# Changing a nanobody against SepF, step by step

Our target is the archaeal cell division protein SepF: MVANSPQMRRIPDEQFFDLRNWSADKAEDYGEKASMLVHTMMLSKAEQVNQITTELHDGNIILIDFTPLTSDQETLHKILAELERAVADVDGDLVGVSQKWIVITPKSVRVSRKKLAL

We start from this nanobody, numbered sequentially along the chain: QVQLQESGGGLVQAGGSLRLSCAASGFTVSSYTMGWYRQAPGKEREFVAWILRAGITGYADSVKGRFTISRDNAKNTVYLQMNSLKPEDTAVYYCARADITPSTTKYYWGQGTQVTVSS

A model of the two together, with the target as the first chain:
């Protein structure tokens, strides 16, 4: 007996957010109820790394759109290498999701490298 | 001793494909940033692609969508899959390990492999 077929749980497109338009007001509302937040951000400059590491130390997950840096691969390379070091320092995880996004996670959270084939 | 040995170069017609390999010894490829660079006659060596320890990849604009860097940790080997090749891709291709610190980057280079794309 097959229960919970993944095809029966498709989510309509209108329920997805464009992460580039996410507002801080909505994130604050969810933070009062949760033990962990998932933040979204665009990474465009090196000084943002300090804020990312602060959120990581607070036990939060961050989704990073690094599209603004793709025009400067040398800078992107150095910033991402610095993020890799910061994530390792807290025993977290860092994974590229596509050619535009990375996910970083705090201690005890891992990003699965296997795509679900449902 | 850090050693990098490229292979898989050759002559190919425009629109064709090649896969370059970089066999590494003396270190584990998944523990370092690895990259591909290329140098055409009379030009400076230029960046093509990199892969970080975490597997995040980056590409030069001229090769995005056509080239793919990858690695096989069991074989300690880094690959460059090159599709839709153009005569402008003709160059010697070098595998590199990049040791990046906040103050400097040190490169270890392979000997290179020739790729020639005929029109």
């Amino acid at each position: 007996m097959v229960a919970n077929s993944p095809q029966m749980r498709r989510i309509p497109d209108e329920q997805f957010f464009d992460l580039r338009n996410w507002s801080a007001d909505k994130a604050e509302d969810y933070g009062e109820k949760a033990s962990m937040l998932v933040h979204t951000m665009m990474l465009s400059k090196a000084e943002q790394v300090n804020q990312i590491t602060t959120e990581l130390h607070d036990g939060n997950i961050i989704l990073i759109d690094f599209t603004p840096l793709t025009s400067d691969q040398e800078t992107l390379h150095k910033i991402l290498a610095e993020l890799e070091r910061a994530v390792a320092d807290v025993d977290g995880d860092l994974v590229g999701v596509s050619q535009k996004w990375i996910v970083i996670t705090p201690k005890s959270v891992r990003v699965s490298r296997k795509k679900l084939a449902l | 001793q850090v050693q990098l040995q490229e292979s898989g170069g050759g002559l190919v017609q425009a629109g064709g494909s090649l896969r370059l390999s970089c066999a590494a010894s003396g270190f584990t490829v998944s523990s370092y940033t690895m990259g591909w660079y290329r140098q055409a006659p009379g030009k400076e060596r230029e960046f093509v692609a990199w892969i970080l320890r975490a597997g995040i990849t980056g590409y030069a604009d001229s090769v995005k969508g056509r080239f793919t860097i990858s690695r096989d940790n069991a074989k300690n080997t880094v690959y460059l899959q090159m599709n839709s090749l153009k005569p402008e891709d003709t160059a010697v291709y070098y595998c590199a390990r990049a040791d990046i610190t906040p103050s400097t980057t040190k490169y270890y280079w392979g000997q290179g492999t020739q790729v020639t794309v005929s029109s």

Every structure and outcome here is a computed prediction, and none is a measurement.

## Step 1: p.Arg53Lys/p.Ala54Glu

Relative to the starting nanobody, our parent sequence, p.Arg53Lys/p.Ala54Glu is predicted to bind worse. In the parent's CDR2, Arg53 forms a salt bridge with target Glu84, while Ala54 makes a backbone hydrogen bond to it and touches target Leu94. The variant cannot be placed reliably. Glu54 may repel Glu84, but we cannot separate the two changes.

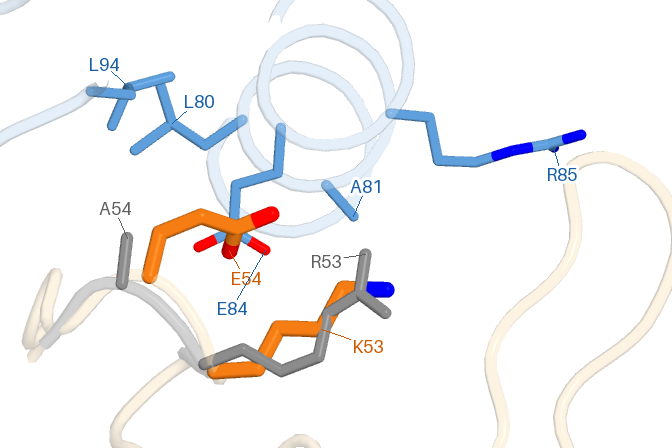
Here p.Arg53Lys/p.Ala54Glu is overlaid on the parent pose, with old side chains gray, new ones orange, and target residues, including Glu84 and Leu94, blue. Dashes in these pictures mark polar contacts in a single prediction; the text counts only contacts that most of the models share.

## Step 2: p.Thr105Asp

With p.Thr105Asp, predicted binding goes up. Thr105 in CDR3 has no stable partner, whereas aspartate forms a salt bridge with target Lys78, the likely source of the gain. Binder Ile100 also settles against Lys78, while binder Thr57 loses its hydrogen bond to target Gln99. We carry Asp105 forward.

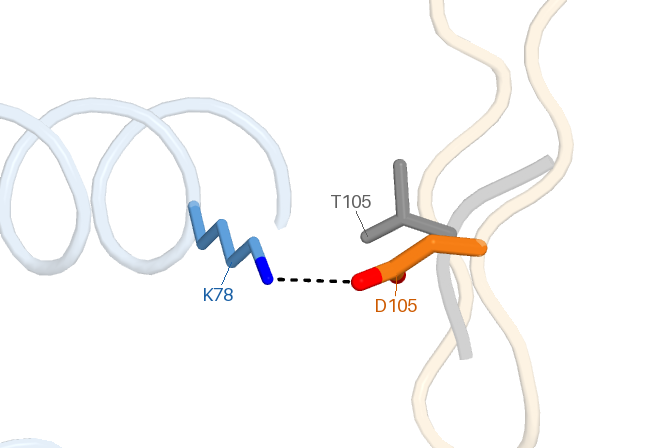
We see p.Thr105Asp beside target Lys78, with the old binder overlaid on the new pose.

## Step 3: p.Ala54Ser

The p.Ala54Ser variant, set against the parent sequence, is a stronger predicted binder. Serine keeps the backbone hydrogen bond to target Glu84 and adds one through its side chain. That apparently outweighs losing both alanine's contact with target Leu94 and binder Arg53's backbone bond to Glu84. We keep Ser54.

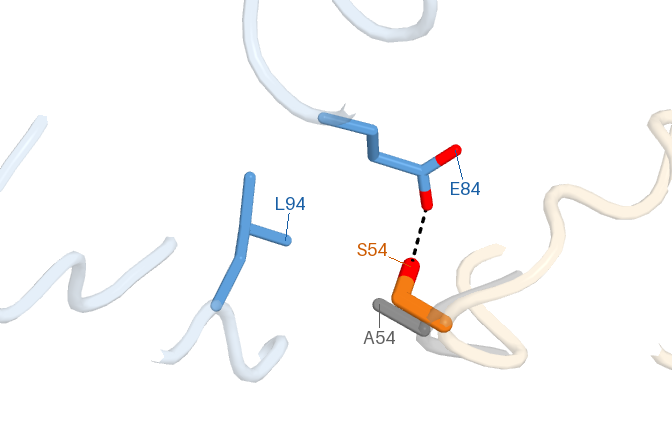
Here is p.Ala54Ser with target Glu84 and Leu94.

## Step 4: p.Leu52Asp/p.Arg53Tyr

Relative to the parent sequence, p.Leu52Asp/p.Arg53Tyr is predicted to bind far worse. In CDR2, Leu52 rests against target Leu80 and Glu84, and Arg53 pairs with Glu84's charge. The variant finds no convincing placement. Adding an acid while removing a base plausibly clashes with that glutamate's charge.

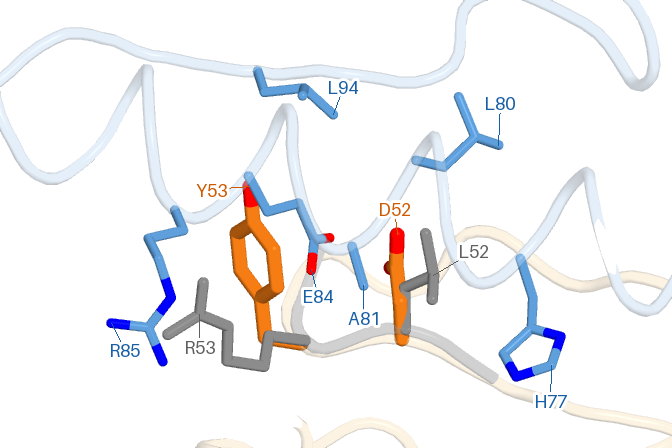
We overlay p.Leu52Asp/p.Arg53Tyr on the parent pose, near target Leu80 and Glu84.

## Step 5: p.Ala98Asn

For p.Ala98Asn, computed binding goes down. Ala98 in CDR3 makes no consistent contact, and asparagine gains a hydrogen bond to target His77. The contacts leave this loss unexplained: an extra hydrogen bond need not be an improvement.

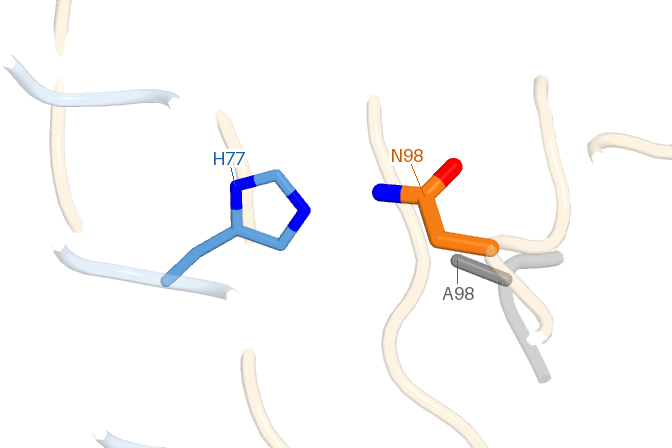
This is p.Ala98Asn beside target His77.

## Step 6: p.Tyr107Arg

The p.Tyr107Arg variant is modelled as roughly equivalent to the parent sequence. Tyr107 in CDR3 only grazes target His77 and Lys78. Arginine forms a salt bridge with target Glu74 but approaches the positive Lys78, so attraction and repulsion may cancel. Binder Tyr37 also gains a hydrogen bond to Glu74, and binder Ile100 meets His77. We retain tyrosine.

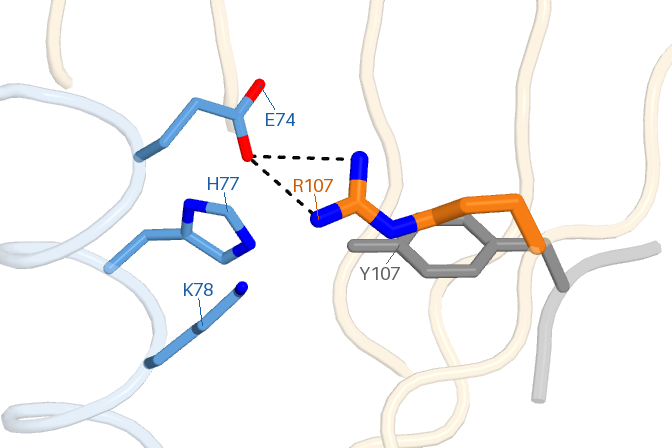
We see p.Tyr107Arg with target Glu74, His77 and Lys78.

## Step 7: p.Ser54Lys

Compared with the parent sequence, p.Ser54Lys is expected to bind worse. Lysine keeps the backbone bond to target Glu84 and lies against it and target Leu94, while binder Arg53 regains its backbone bond. But serine's side-chain hydrogen bond disappears, and the new positive charge sits near target Arg113. Either could explain the drop.

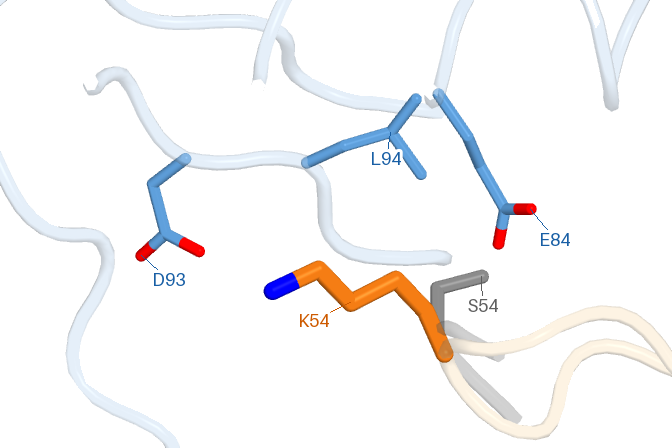
Here is p.Ser54Lys with target Glu84, Asp93 and Leu94.

## Step 8: p.Asp105Ser/p.Tyr107Lys

With p.Asp105Ser/p.Tyr107Lys, predicted binding falls. Asp105 packs and forms a salt bridge with target Lys78, which serine merely brushes. Lys107 loses even tyrosine's faint contacts. The missing salt bridge is a plausible cause, though both changes may contribute.

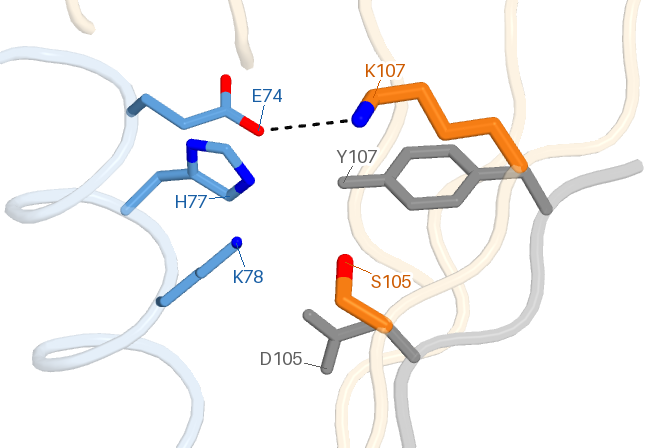
This is p.Asp105Ser/p.Tyr107Lys with target Glu74, His77 and Lys78.

## Step 9: p.Leu52Asp

The p.Leu52Asp variant, set against the parent sequence, is a much weaker predicted binder, with no dependable pose. So this half of step 4 is damaging by itself. Leucine's nonpolar contact with target Leu80 and Glu84 suggests why: an aspartate there would have to shed water beside another acid.

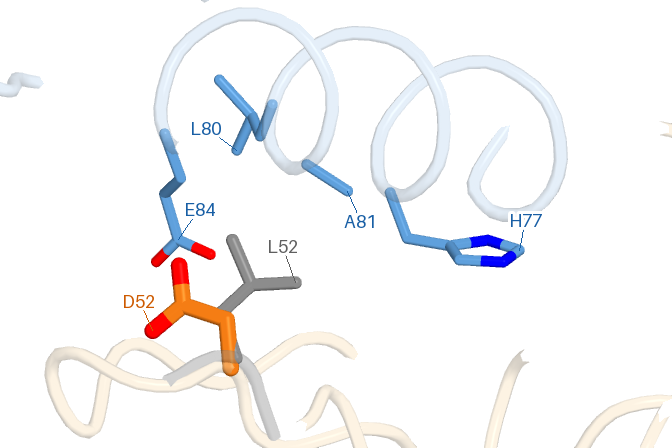
We overlay p.Leu52Asp on the parent pose, near target Leu80, Ala81 and Glu84.

## Step 10: p.Ile100Leu

Relative to the parent sequence, p.Ile100Leu is predicted to bind worse. Ile100 in CDR3 sits against target Lys78 and Ala81. Leucine contacts target His77 and Lys78 and makes a backbone hydrogen bond to target Arg85, but leaves Ala81. Perhaps isoleucine's branching fits this helix better.

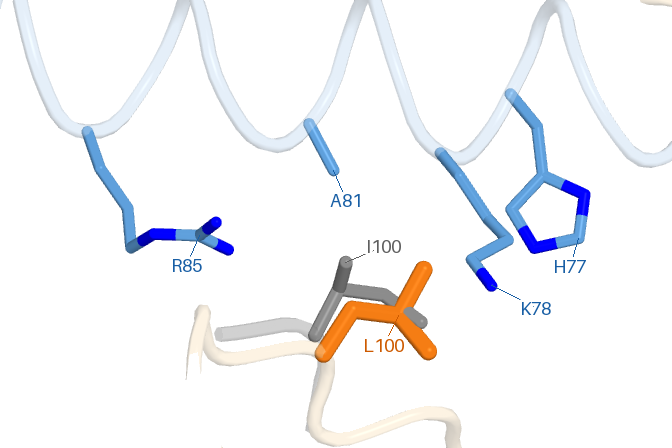
We see p.Ile100Leu with target His77, Lys78, Ala81 and Arg85.

## Step 11: p.Arg53Tyr

For p.Arg53Tyr, modelled binding drops sharply, so the other half of step 4 also hurts alone. Tyrosine leans on target Glu84 and hydrogen-bonds to its backbone, and binder Ile100 gains contact with target His77. Arginine's salt bridge is gone, however, and these neutral contacts apparently cannot replace it.

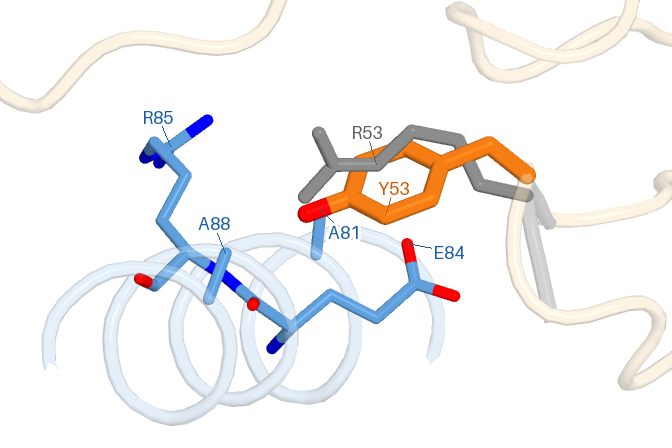
Here is p.Arg53Tyr with target Ala81, Glu84, Arg85 and Ala88.

## Step 12: p.Leu52Glu

The p.Leu52Glu variant is a far weaker predicted binder than the parent sequence. Where leucine nestles against target Leu80 and Glu84, glutamate gives no trustworthy pose. The longer acid fares like aspartate, suggesting that the trouble is charge more than reach.

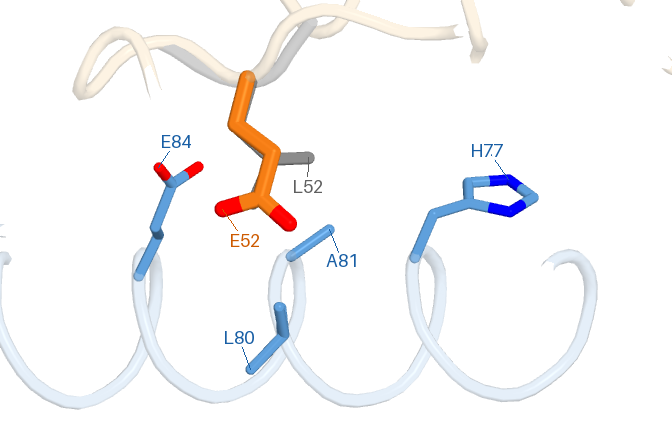
We overlay p.Leu52Glu on the parent pose, near target His77, Leu80 and Glu84.

## Step 13: p.Ser54Ala/p.Ile56Val

Against the parent sequence, p.Ser54Ala/p.Ile56Val is expected to bind worse. Alanine trades the side-chain hydrogen bond to target Glu84 for contact with target Leu94. Shortening CDR2's Ile56 shifts its contact from target Gly96 to Ile102. Binder Tyr37 and Arg53 gain hydrogen bonds to target Glu74 and Glu84, respectively. Undoing step 3 probably contributes, but valine's share is unknown.

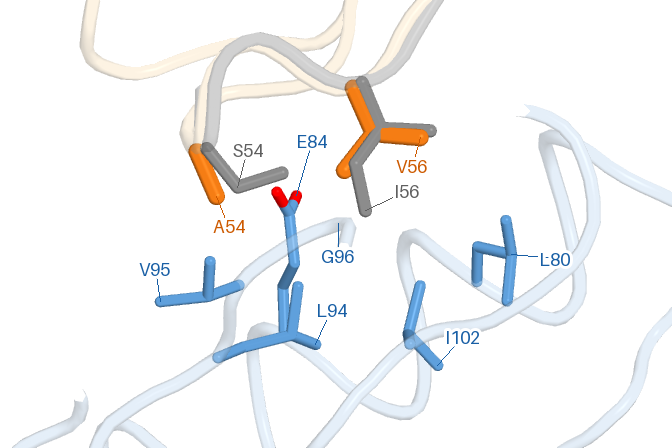
This is p.Ser54Ala/p.Ile56Val with target Glu84, Leu94, Gly96 and Ile102.

## Step 14: p.Tyr107Gln

With p.Tyr107Gln, computed binding falls steeply, and the binder's placement becomes uncertain. Tyrosine only skims target His77 and Lys78, and arginine is tolerated here, so the contacts do not account for this result.

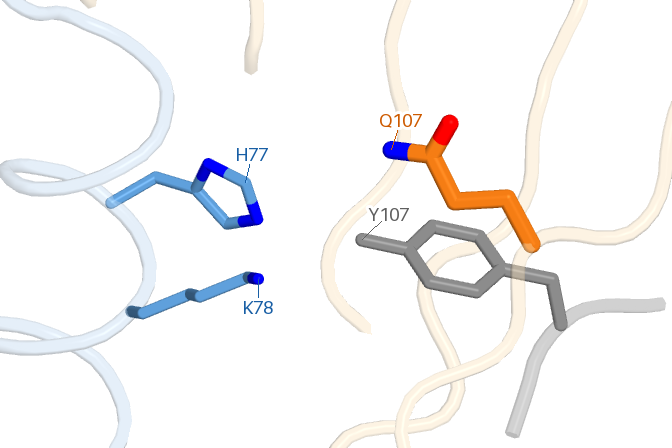
We see p.Tyr107Gln with target His77 and Lys78.

## Step 15: p.Gly58Glu

The p.Gly58Glu variant, set against the parent sequence, is modelled as a much weaker binder. Gly58 in CDR2 lies just within reach of target Gln73, and the variant has no reliable pose. There may be no room for a long, charged side chain.

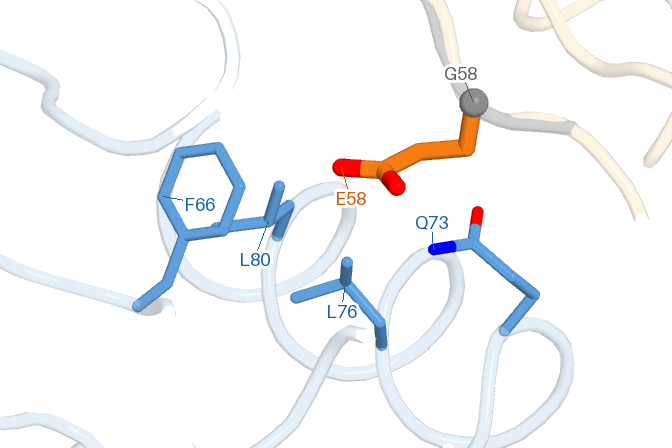
We overlay p.Gly58Glu on the parent pose, near target Phe66, Gln73, Leu76 and Leu80.

## Step 16: p.Tyr59His/p.Asp105Gly

Relative to the parent sequence, p.Tyr59His/p.Asp105Gly is predicted to bind worse. In CDR2, histidine preserves tyrosine's backbone hydrogen bond to target Gln73. Glycine gives up both the packing and the salt bridge with target Lys78. That points toward position 105, as in step 8, without isolating it.

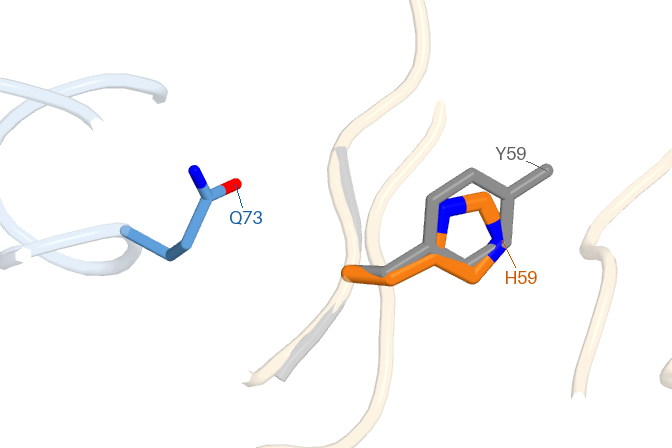
Here is p.Tyr59His beside target Gln73.

## Step 17: p.Trp50Gln/p.Asp105Trp

For p.Trp50Gln/p.Asp105Trp, predicted binding goes down a long way. Trp50 in CDR2 hydrogen-bonds to target Gln73 and spreads across it and target Leu76 and His77, while Asp105 holds target Lys78. With both replaced, no credible pose emerges, and we cannot divide the blame.

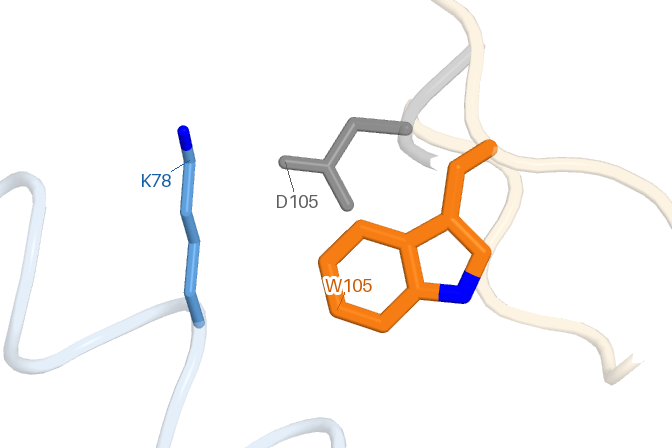
We overlay p.Asp105Trp on the parent pose, beside target Lys78.

## Step 18: p.Ser31Asp/p.Thr33Ser

The p.Ser31Asp/p.Thr33Ser variant is a stronger predicted binder than the parent sequence. In CDR1, position 31 has no lasting contact before or after. Thr33 lightly touches target His77 and Ala81, whereas serine hydrogen-bonds to His77. Binder Leu52 also gains contact with Ala81, binder Ile100 meets His77, and binder Arg53 recovers its backbone bond to target Glu84. The smaller serine may permit a closer fit, but neither change is tested alone. We keep both.

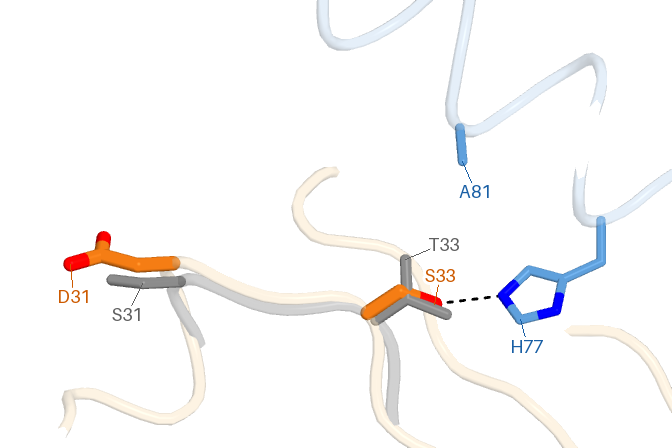
This is p.Ser31Asp/p.Thr33Ser with target His77 and Ala81.

## Step 19: p.Trp50Tyr

Compared with the parent sequence, p.Trp50Tyr is expected to bind worse. Tyrosine still hydrogen-bonds to target Gln73 and touches target His77, but contact with target Leu76 disappears, as does binder Tyr59's backbone bond to Gln73. The smaller ring seems to cover too little of the helix.

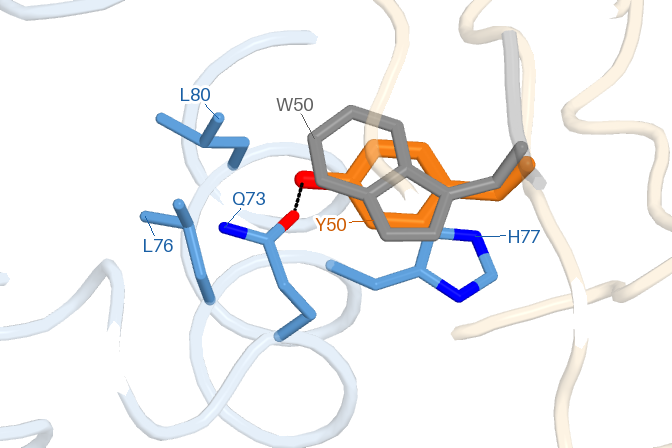
We see p.Trp50Tyr with target Gln73, Leu76, His77 and Leu80.

## Together: p.Ser31Asp/p.Thr33Ser/p.Ala54Ser/p.Thr105Asp

Our best design comes from step 18: QVQLQESGGGLVQAGGSLRLSCAASGFTVSDYSMGWYRQAPGKEREFVAWILRSGITGYADSVKGRFTISRDNAKNTVYLQMNSLKPEDTAVYYCARADITPSTDKYYWGQGTQVTVSS

It is predicted to bind far better than the starting nanobody, although confidence in its modelled interface is moderate.

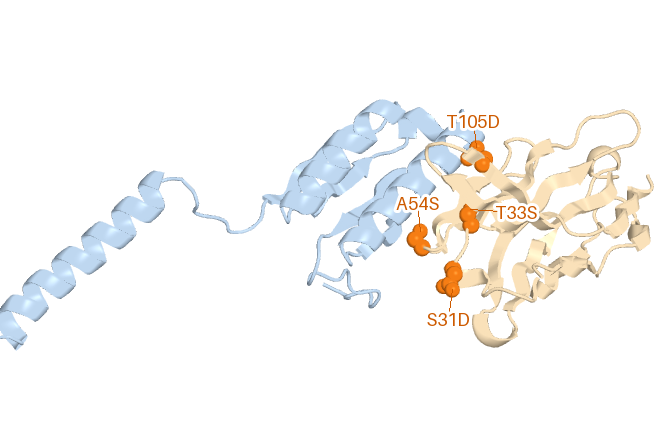
The whole complex shows SepF in pale blue and the nanobody in pale orange, with changed side chains as orange spheres.

So what does SepF want? Along its helical stretch from Gln73 to Arg85, the predictions favor nonpolar surface of a particular shape: the binder's broad Trp50 ring, Leu52 and branched Ile100. Binder Phe47 and Tyr59 add contacts with target Gln73, and binder Ile56 reaches target Gly96 on a strand.

Around that core, they favor well-matched polar partners. Binder Asp105 answers target Lys78, and the small hydroxyl of binder Ser54 bonds to target Glu84. Arginine is preferred at binder position 53, although the final model shows its backbone bond to Glu84 without the earlier salt bridge. Binder Ser33, bonded to target His77, is favored in combination with Asp31.

The predictions argue against acids at binder positions 52 and 58, a smaller side chain at 50, tyrosine at 53, lysine at 54, asparagine at 98, leucine at 100 and glutamine at 107. Positions 58 and 107 remind us that even a residue with little target contact can be costly to change.